# Side-chain swaps in a minibinder against methionyl-tRNA formyltransferase

The target was methionyl-tRNA formyltransferase from Nitrincola nitratireducens.

Target sequence: MHLARHVRGLNPWPVAWCQLNDQILRVWDAQAIDTNTPHAEPGTLVAITKEQLIIAVGEGALALNTIQLPGHKAQPVSALLNGKHPFLLQQRFY

Starting binder sequence: DRRRLRKDFLEEFRRVSPEAFKNLRIEEIDEDEGRFGVKLGSPEAMDALAEALRARERFLEENQ

Computed backbone of the complex, before any changes:
């Protein structure tokens, strides 16, 4: 709980947007993690956990926590994964 | 107060990681609210976002 409170201390954080399958997605909450993703190109969806999408970057990975699909409200990834969602391993985010 | 903290972080990030700051392509969305947006769309921008998030965590943990 303490770390989550500290991260929220810089809200509003920059909203990031990226493209997946011709759709523009907004990323409202993310964190960098130390998971190495050797040989994966940056932007590749290398893992889907219960609560996060793990995206390769040059050093470590990006864990996406809260995403907004077009026409929808921002939702935790865990909620998105319970319904129909567009995420498939090895897709490229831009 | 929170606006000042964000400004201090962004100034520190620009100072210590100028290439990542440039690649992040920060766009001011609302000057009065101090909101920023970033458009990814490149591997360099993805790397820069990861670097900024690590720097933010260090900034929040430091007593400096």
């Amino acid at each position: 709980m303490h770390l989550a409170r500290h991260v929220r201390g810089l809200n509003p954080w920059p909203v990031a947007w990226c493209q997946l399958n011709d759709q523009i997605l907004r990323v409202w909450d993310a964190q960098a993690i130390d998971t190495n993703t050797p040989h994966a190109e940056p932007g590749t969806l290398v893992a889907i956990t219960k609560e996060q999408l793990i995206i390769a970057v040059g050093e470590g990975a990006l864990a996406l926590n809260t995403i907004q699909l077009p026409g929808h409200k921002a939702q935790p990834v865990s909620a998105l994964l319970n319904g129909k969602h567009p995420f498939l391993l090895q897709q490229r985010f831009y | 107060d929170r606006r000042r903290l964000r400004k201090d972080f962004l100034e520190e990030f620009r100072r210590v990681s100028p290439e990542a700051f440039k690649n992040l392509r920060i766009e001011e969305i609302d000057e009065d609210e101090g909101r920023f947006g970033v458009k990814l769309g490149s591997p360099e921008a993805m790397d820069a976002l990861a670097e900024a998030l690590r720097a933010r965590e260090r900034f929040l943990e430091e007593n400096q």

All structures and changes in binding described here were predicted by computation, and none was measured.

## Ala50Pro

Ala50Pro ranked worse than the starting design and was dropped. Ala50, in the binder's third helix, rested against target Val57 and Leu62, whereas proline reached only Val57. Proline also lacks the amide hydrogen that a helix uses for hydrogen bonding, so local strain may have added to the lost packing.

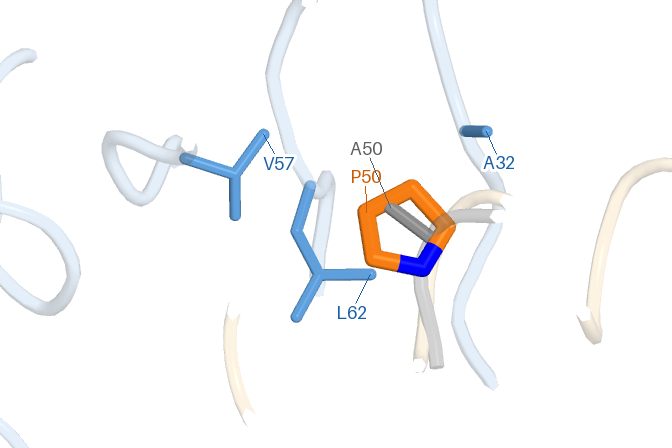
Ala50Pro beside target Ala32, Val57 and Leu62, with the old side chain gray, the new one orange and target residues blue. Dashes in these pictures mark polar contacts in a single prediction; the discussion ignores those that don't recur across predictions.

## Arg2Ser, Phe9Tyr and Arg35Met

Together, these swaps were computed to be unfavorable and were not kept. In the first helix, Ser2 lost the hydrogen bonding that arginine had made to the backbone of target Arg8 and Gly9. Tyr9 only grazed target Trp13, where phenylalanine had packed, and binder Arg56 also left that ring. On the binder's strand, Met35 gained contact with target Trp28, apparently too little to offset the losses.

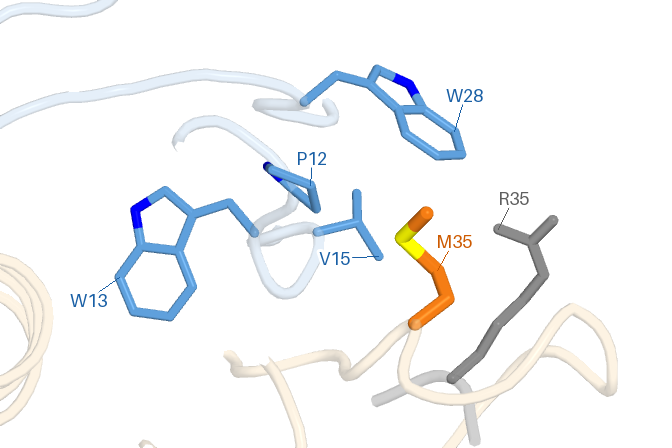
Arg35Met with target Pro12, Trp13, Val15 and Trp28.

## Val38Ile, Lys39Glu and Leu53Gln

This mutant ranked far worse and was discarded. It could not be placed reliably on the target, so its contacts were unknown. Previously, binder Val38 had paired with the backbone of target Val15 and Trp17, binder Lys39 had lain against Trp17, and binder Leu53 had touched target Trp13, Ala30 and Gln31. A polar glutamine in that largely nonpolar patch was a plausible cause, though not an isolated one.

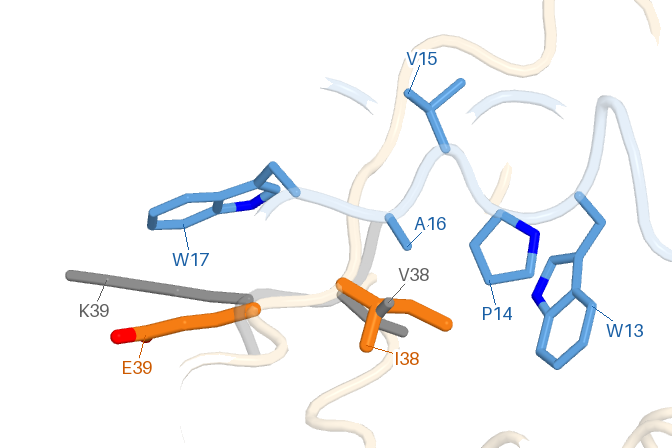
Val38Ile and Lys39Glu with the target stretch from Trp13 to Trp17.

## Lys39Arg

Lys39Arg was predicted to be tolerated, with no real gain, and the starting design stayed in place. Arginine lay against target Trp17 as lysine had. Both offer a long aliphatic stem and a positive tip, which probably made them interchangeable at this strand position.

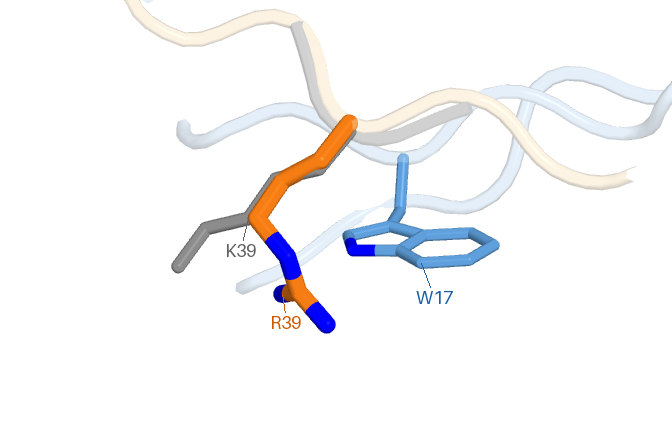
Lys39Arg next to target Trp17.

## Arg6Trp and Val38Trp

The double tryptophan mutant ranked about level with the starting design and was not adopted. Binder Arg6 had only brushed target Pro12, while Trp6 contacted target Leu10, Trp13 and Pro14 and hydrogen-bonded to that leucine's backbone. Binder Trp38 preserved the strand pairing and added contact with target Pro14. Elsewhere, binder Met46 lost target Phe93, which may have offset the extra packing.

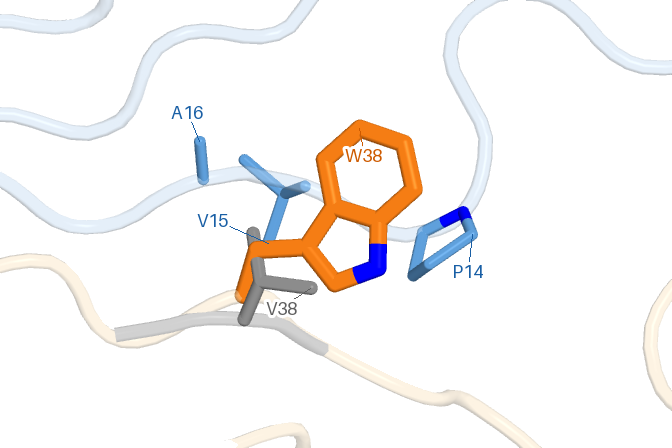
Val38Trp with target Pro14, Val15 and Ala16.

## Lys39Glu

On its own, Lys39Glu was expected to leave affinity about unchanged, and it was not retained. Glutamate largely withdrew from target Trp17. Binder Arg35 and Arg56 picked up target Val15 and Val7, respectively, while binder Leu40 and Ala50 lost target Cys18 and Val57. Charge at position 39 seemed to matter little, so the earlier steep drop probably involved Val38Ile, Leu53Gln or the combination.

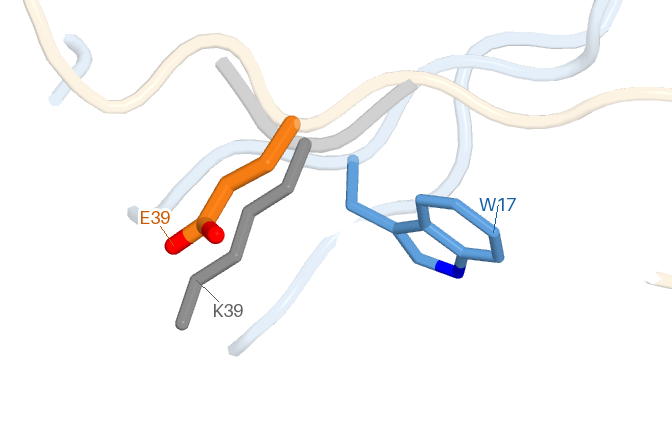
Lys39Glu next to target Trp17.

## Val38Lys and Asp47Leu

This pair was expected to reduce affinity and was set aside. Binder Lys38 lost the backbone hydrogen bonds to target Val15 and Trp17 that had helped join the two strands. In the third helix, Leu47 touched target Val57 but gave up aspartate's hydrogen bond to the backbone of target Gly58. Either loss could have been responsible, despite gains such as a salt bridge from binder Arg54 to target Asp34.

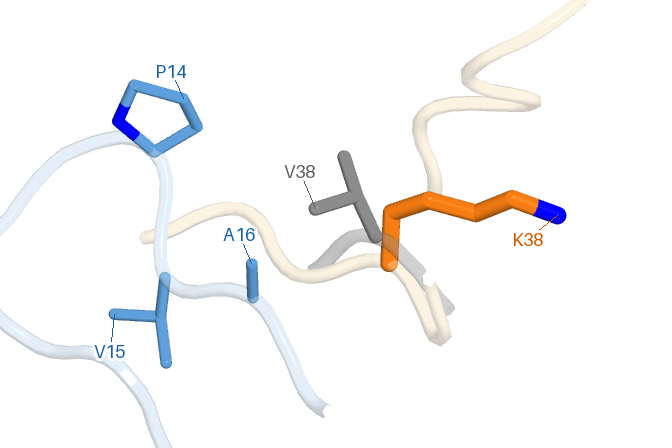
Val38Lys with target Pro14, Val15 and Ala16.

## Gly41Ser and Leu49Tyr

These swaps were predicted to be advantageous, and the mutant became the best design so far. In the third helix, Leu49 had contacted only target Leu62, whereas the larger tyrosine also covered target Ala16 and Ala30, whose small side chains leave room for a ring. Binder Pro43 and Asp47 gained packing too. Loop residue 41 merely skimmed target Tyr94 before and after, so tyrosine was the likelier contributor, although the swaps were not separated.

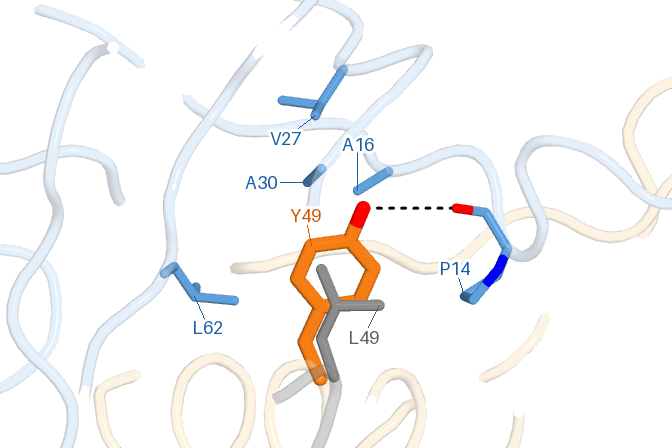
Leu49Tyr among target Pro14, Ala16, Val27, Ala30 and Leu62.

## Met46Phe

Met46Phe ranked about the same as the best design so far, which kept its methionine. That third-helix side chain touched target Gly43, Phe93 and Tyr94. Phenylalanine exchanged Tyr94 for target Pro42 and Ile55, and binder Pro43 also lost Tyr94. One set of nonpolar contacts seemed to replace another of similar worth.

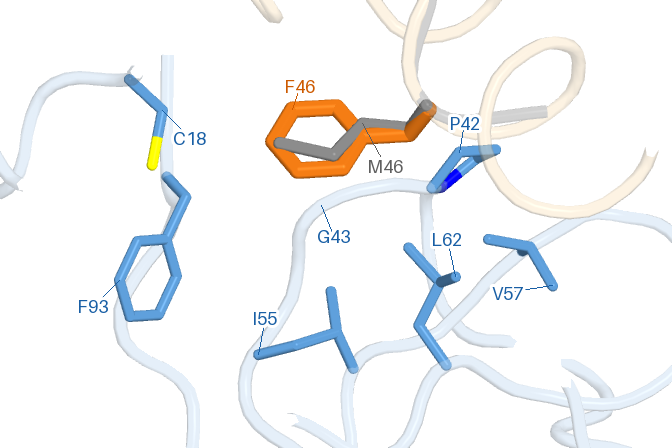
Met46Phe with target residues including Pro42, Gly43, Ile55 and Phe93.

## Leu10Phe and Asn63Gln

The two swaps were computed to be neutral and were not carried forward. In the first helix, Phe10 kept leucine's contact with target Trp13 and added target Pro14, but binder Phe36 lost its backbone hydrogen bond to target Val15, a possible trade-off. Near the binder's C-terminus, Gln63 gave up only a glancing contact with target Val7.

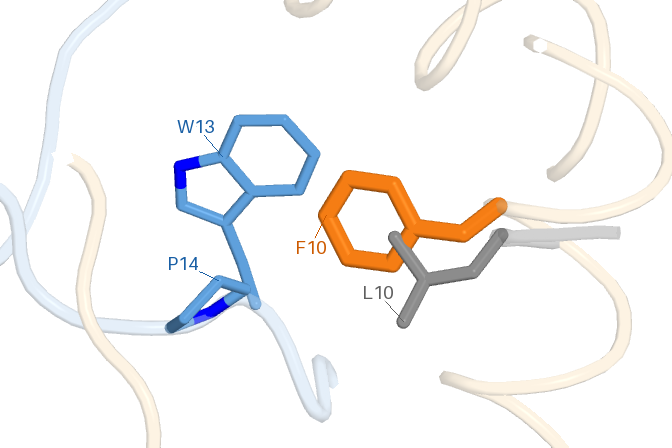
Leu10Phe beside target Trp13 and Pro14.

## Asp47Ser

Asp47Ser was expected neither to help nor to hurt, so aspartate stayed. Serine no longer leaned on target Pro42, but it still hydrogen-bonded to the backbone of target Gly58. This suggested that a small polar group was sufficient here and that the negative charge was dispensable.

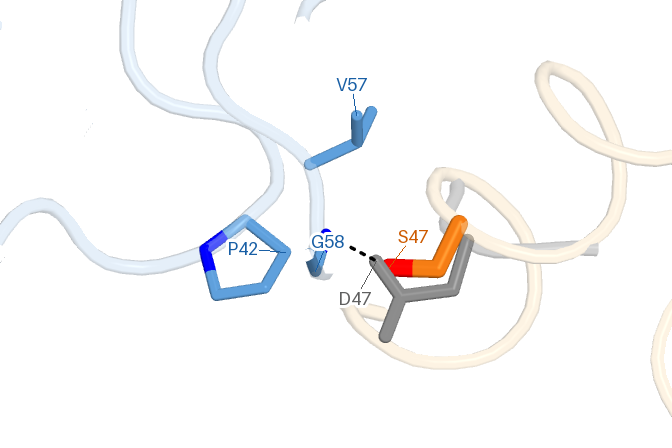
Asp47Ser with target Pro42, Val57 and Gly58.

## Leu10Met and Ile26Asp

This mutant was predicted to be damaging and was rejected. The binder shifted on the target, and binder positions 9 and 10 both lost target Trp13, which binder Phe13 now touched. A salt bridge also formed from binder Asp32 to target Arg26. Binder loop position 26 had no lasting target contact in either form, but replacing isoleucine with a charged residue may have disturbed the binder's own fold.

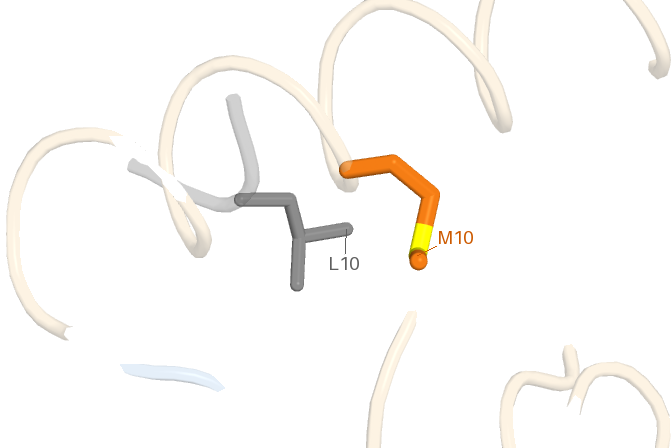
Leu10Met, with the old binder laid onto the new pose and no target residue near enough to draw.

## Ala50Gly

Glycine at position 50 was predicted to be tolerated but no better, and alanine remained. Removing the methyl group cost the contact with target Val57, while binder Arg54 gained packing and a salt bridge with target Glu59, perhaps in compensation. Beside the proline result, this hinted that backbone geometry mattered more here than the small side chain did.

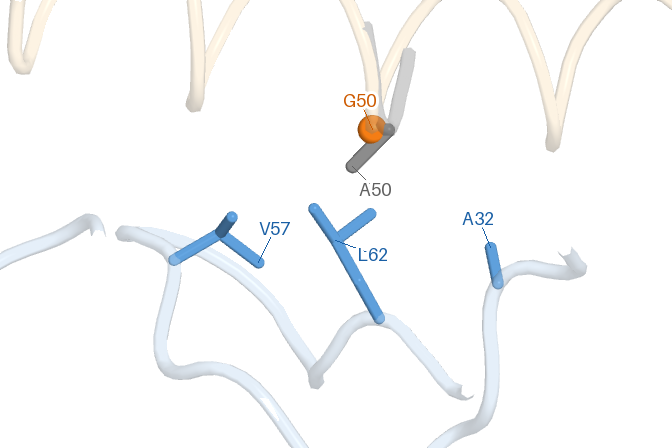
Ala50Gly with target Ala32, Val57 and Leu62.

## Asp1Ser, Gly37Arg and Met46Phe

The triple mutant ranked better, and all three swaps entered the best design so far. On the binder's strand, Arg37 lay against target Trp17, which glycine had scarcely reached; arginine's flat, charged tip generally suits an indole ring. Binder Phe46 nestled among target Pro42, Gly43, Ile55, Leu62 and Phe93, and position 1 stayed off the interface. Because Met46Phe alone had been neutral, Arg37 was a plausible source of the gain, but a joint effect could not be excluded.

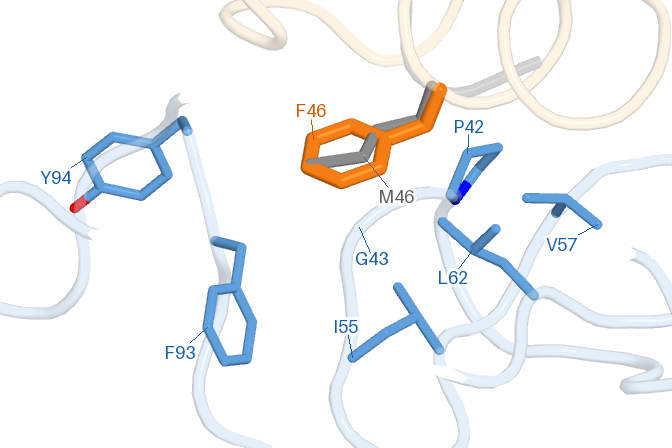
Met46Phe among target Pro42, Gly43, Ile55, Val57, Leu62, Phe93 and Tyr94.

## Phe21Tyr

Phe21Tyr was expected to enhance affinity and was carried forward. Neither ring, in the binder's second helix, made a stable target contact, so the effect appeared indirect. Binder Gly34 gained a backbone hydrogen bond to target Trp13, and binder Arg35 settled against that residue. Binder Phe9, Ala52 and Leu53 left it, with Phe9 moving to target Pro12. The extended strand pairing may have helped, but the contacts did not show how a distant hydroxyl brought it about.

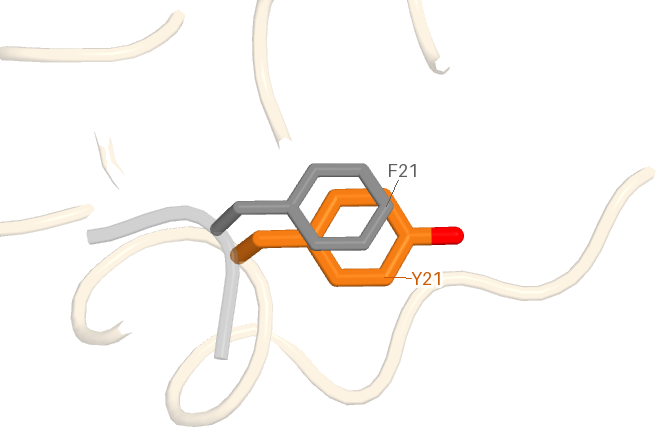
Phe21Tyr, with no target residue close enough to be drawn.

## Tyr49Phe

Tyr49Phe was computed to be unfavorable, and tyrosine was retained. Phenylalanine still covered target Ala16, Ala30 and Leu62 but no longer reached target Pro14. Binder Arg6 and Phe9 lost target Pro12, and the backbone bond from binder Gly34 to target Trp13 disappeared. No hydrogen bond to the target had been seen for the hydroxyl, so it may have acted by filling space and steadying its neighbors.

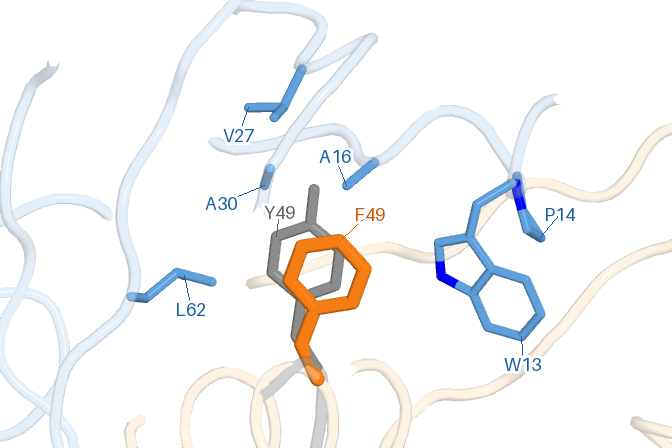
Tyr49Phe with target residues including Pro14, Ala16, Ala30 and Leu62.

## Arg2Trp, Arg6Gln and Asp47Trp

These swaps were expected to hurt binding severely, and none was kept. Binder Arg2 and Arg6 had rested on target Asn11 and Pro12, and their replacements hardly met the target. Binder Trp47 lost both target Pro42 and the hydrogen bond to target Gly58, perhaps being too bulky for a site that had accepted serine. Binder Gly34 and Arg35 also came away from target Trp13. The losses were too widespread to assign to one swap.

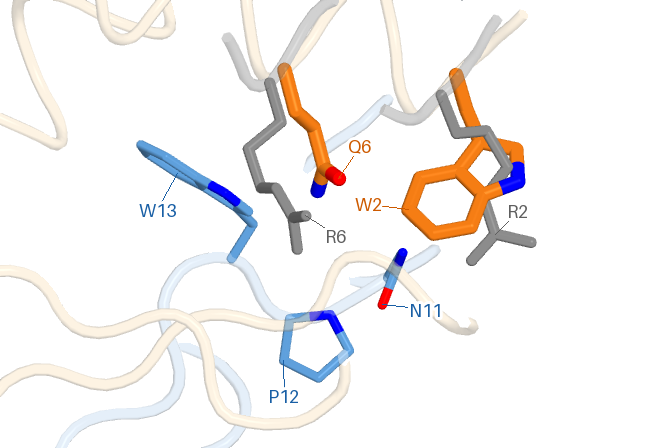
Arg2Trp and Arg6Gln near target Asn11, Pro12 and Trp13.

## Phe9Trp, Arg35Phe and Arg56Met

This mutant ranked far worse than the best design so far and was discarded. From the third helix, Arg56 had hydrogen-bonded to the backbone of target Val7, Leu10 and Pro12. Methionine could not replace those bonds and simply lay against target Trp13 and Pro14. Binder Leu40 and Leu60 also lost packing. Binder Phe35 kept arginine's partners, and binder Trp9 touched target Asn11 and bonded to the Pro12 backbone, leaving the loss of Arg56 as the likeliest, though unproven, cause.

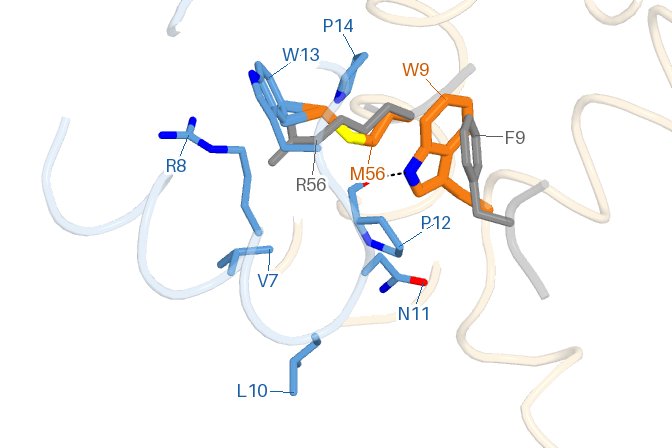
Arg56Met and Phe9Trp with target residues including Val7, Leu10, Asn11, Pro12 and Trp13.

## The final design

The best design overall carried Asp1Ser, Phe21Tyr, Gly37Arg, Gly41Ser, Met46Phe and Leu49Tyr. It ranked far better than the start, and its interface was predicted with confidence.

Final binder sequence: SRRRLRKDFLEEFRRVSPEAYKNLRIEEIDEDEGRFRVKLSSPEAFDAYAEALRARERFLEENQ

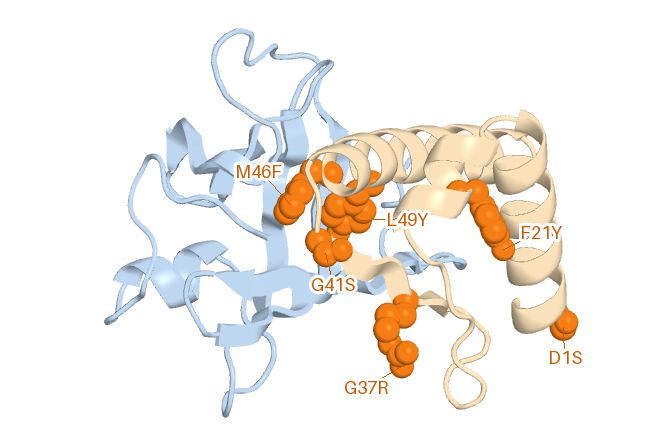
The whole final complex, with the target pale blue, the binder pale orange and side chains that differ from the start as orange spheres.

## What the predictions favored

The predictions favored a binder that paired with the target strand at Trp13, Val15 and Trp17, using the backbone of binder Gly34, Phe36, Val38 and Leu40. Valine or tryptophan at position 38 preserved that pairing, whereas lysine and isoleucine appeared only in combinations that ranked worse. Binder Arg35 and Arg37 covered the target's tryptophans, and position 39 accepted either charge.

Along the third helix, the favored side chains were nonpolar or aromatic: methionine or phenylalanine at 46, tyrosine rather than phenylalanine at 49, a small residue at 50 and probably leucine at 53. Polar groups that reached the target backbone flanked them, with aspartate or serine at 47 and, by inference, arginine at 56. The first helix met target Asn11 and Pro12 through binder Arg2, Leu5, Arg6 and Phe9, and tyrosine was preferred at 21 despite lying outside the interface.

The predictions argued against proline at 50 and against combinations that sacrificed hydrogen bonds to the target backbone, including those with large hydrophobic residues at 47 or methionine at 56. Added aromatic contact alone did not reliably improve predicted binding.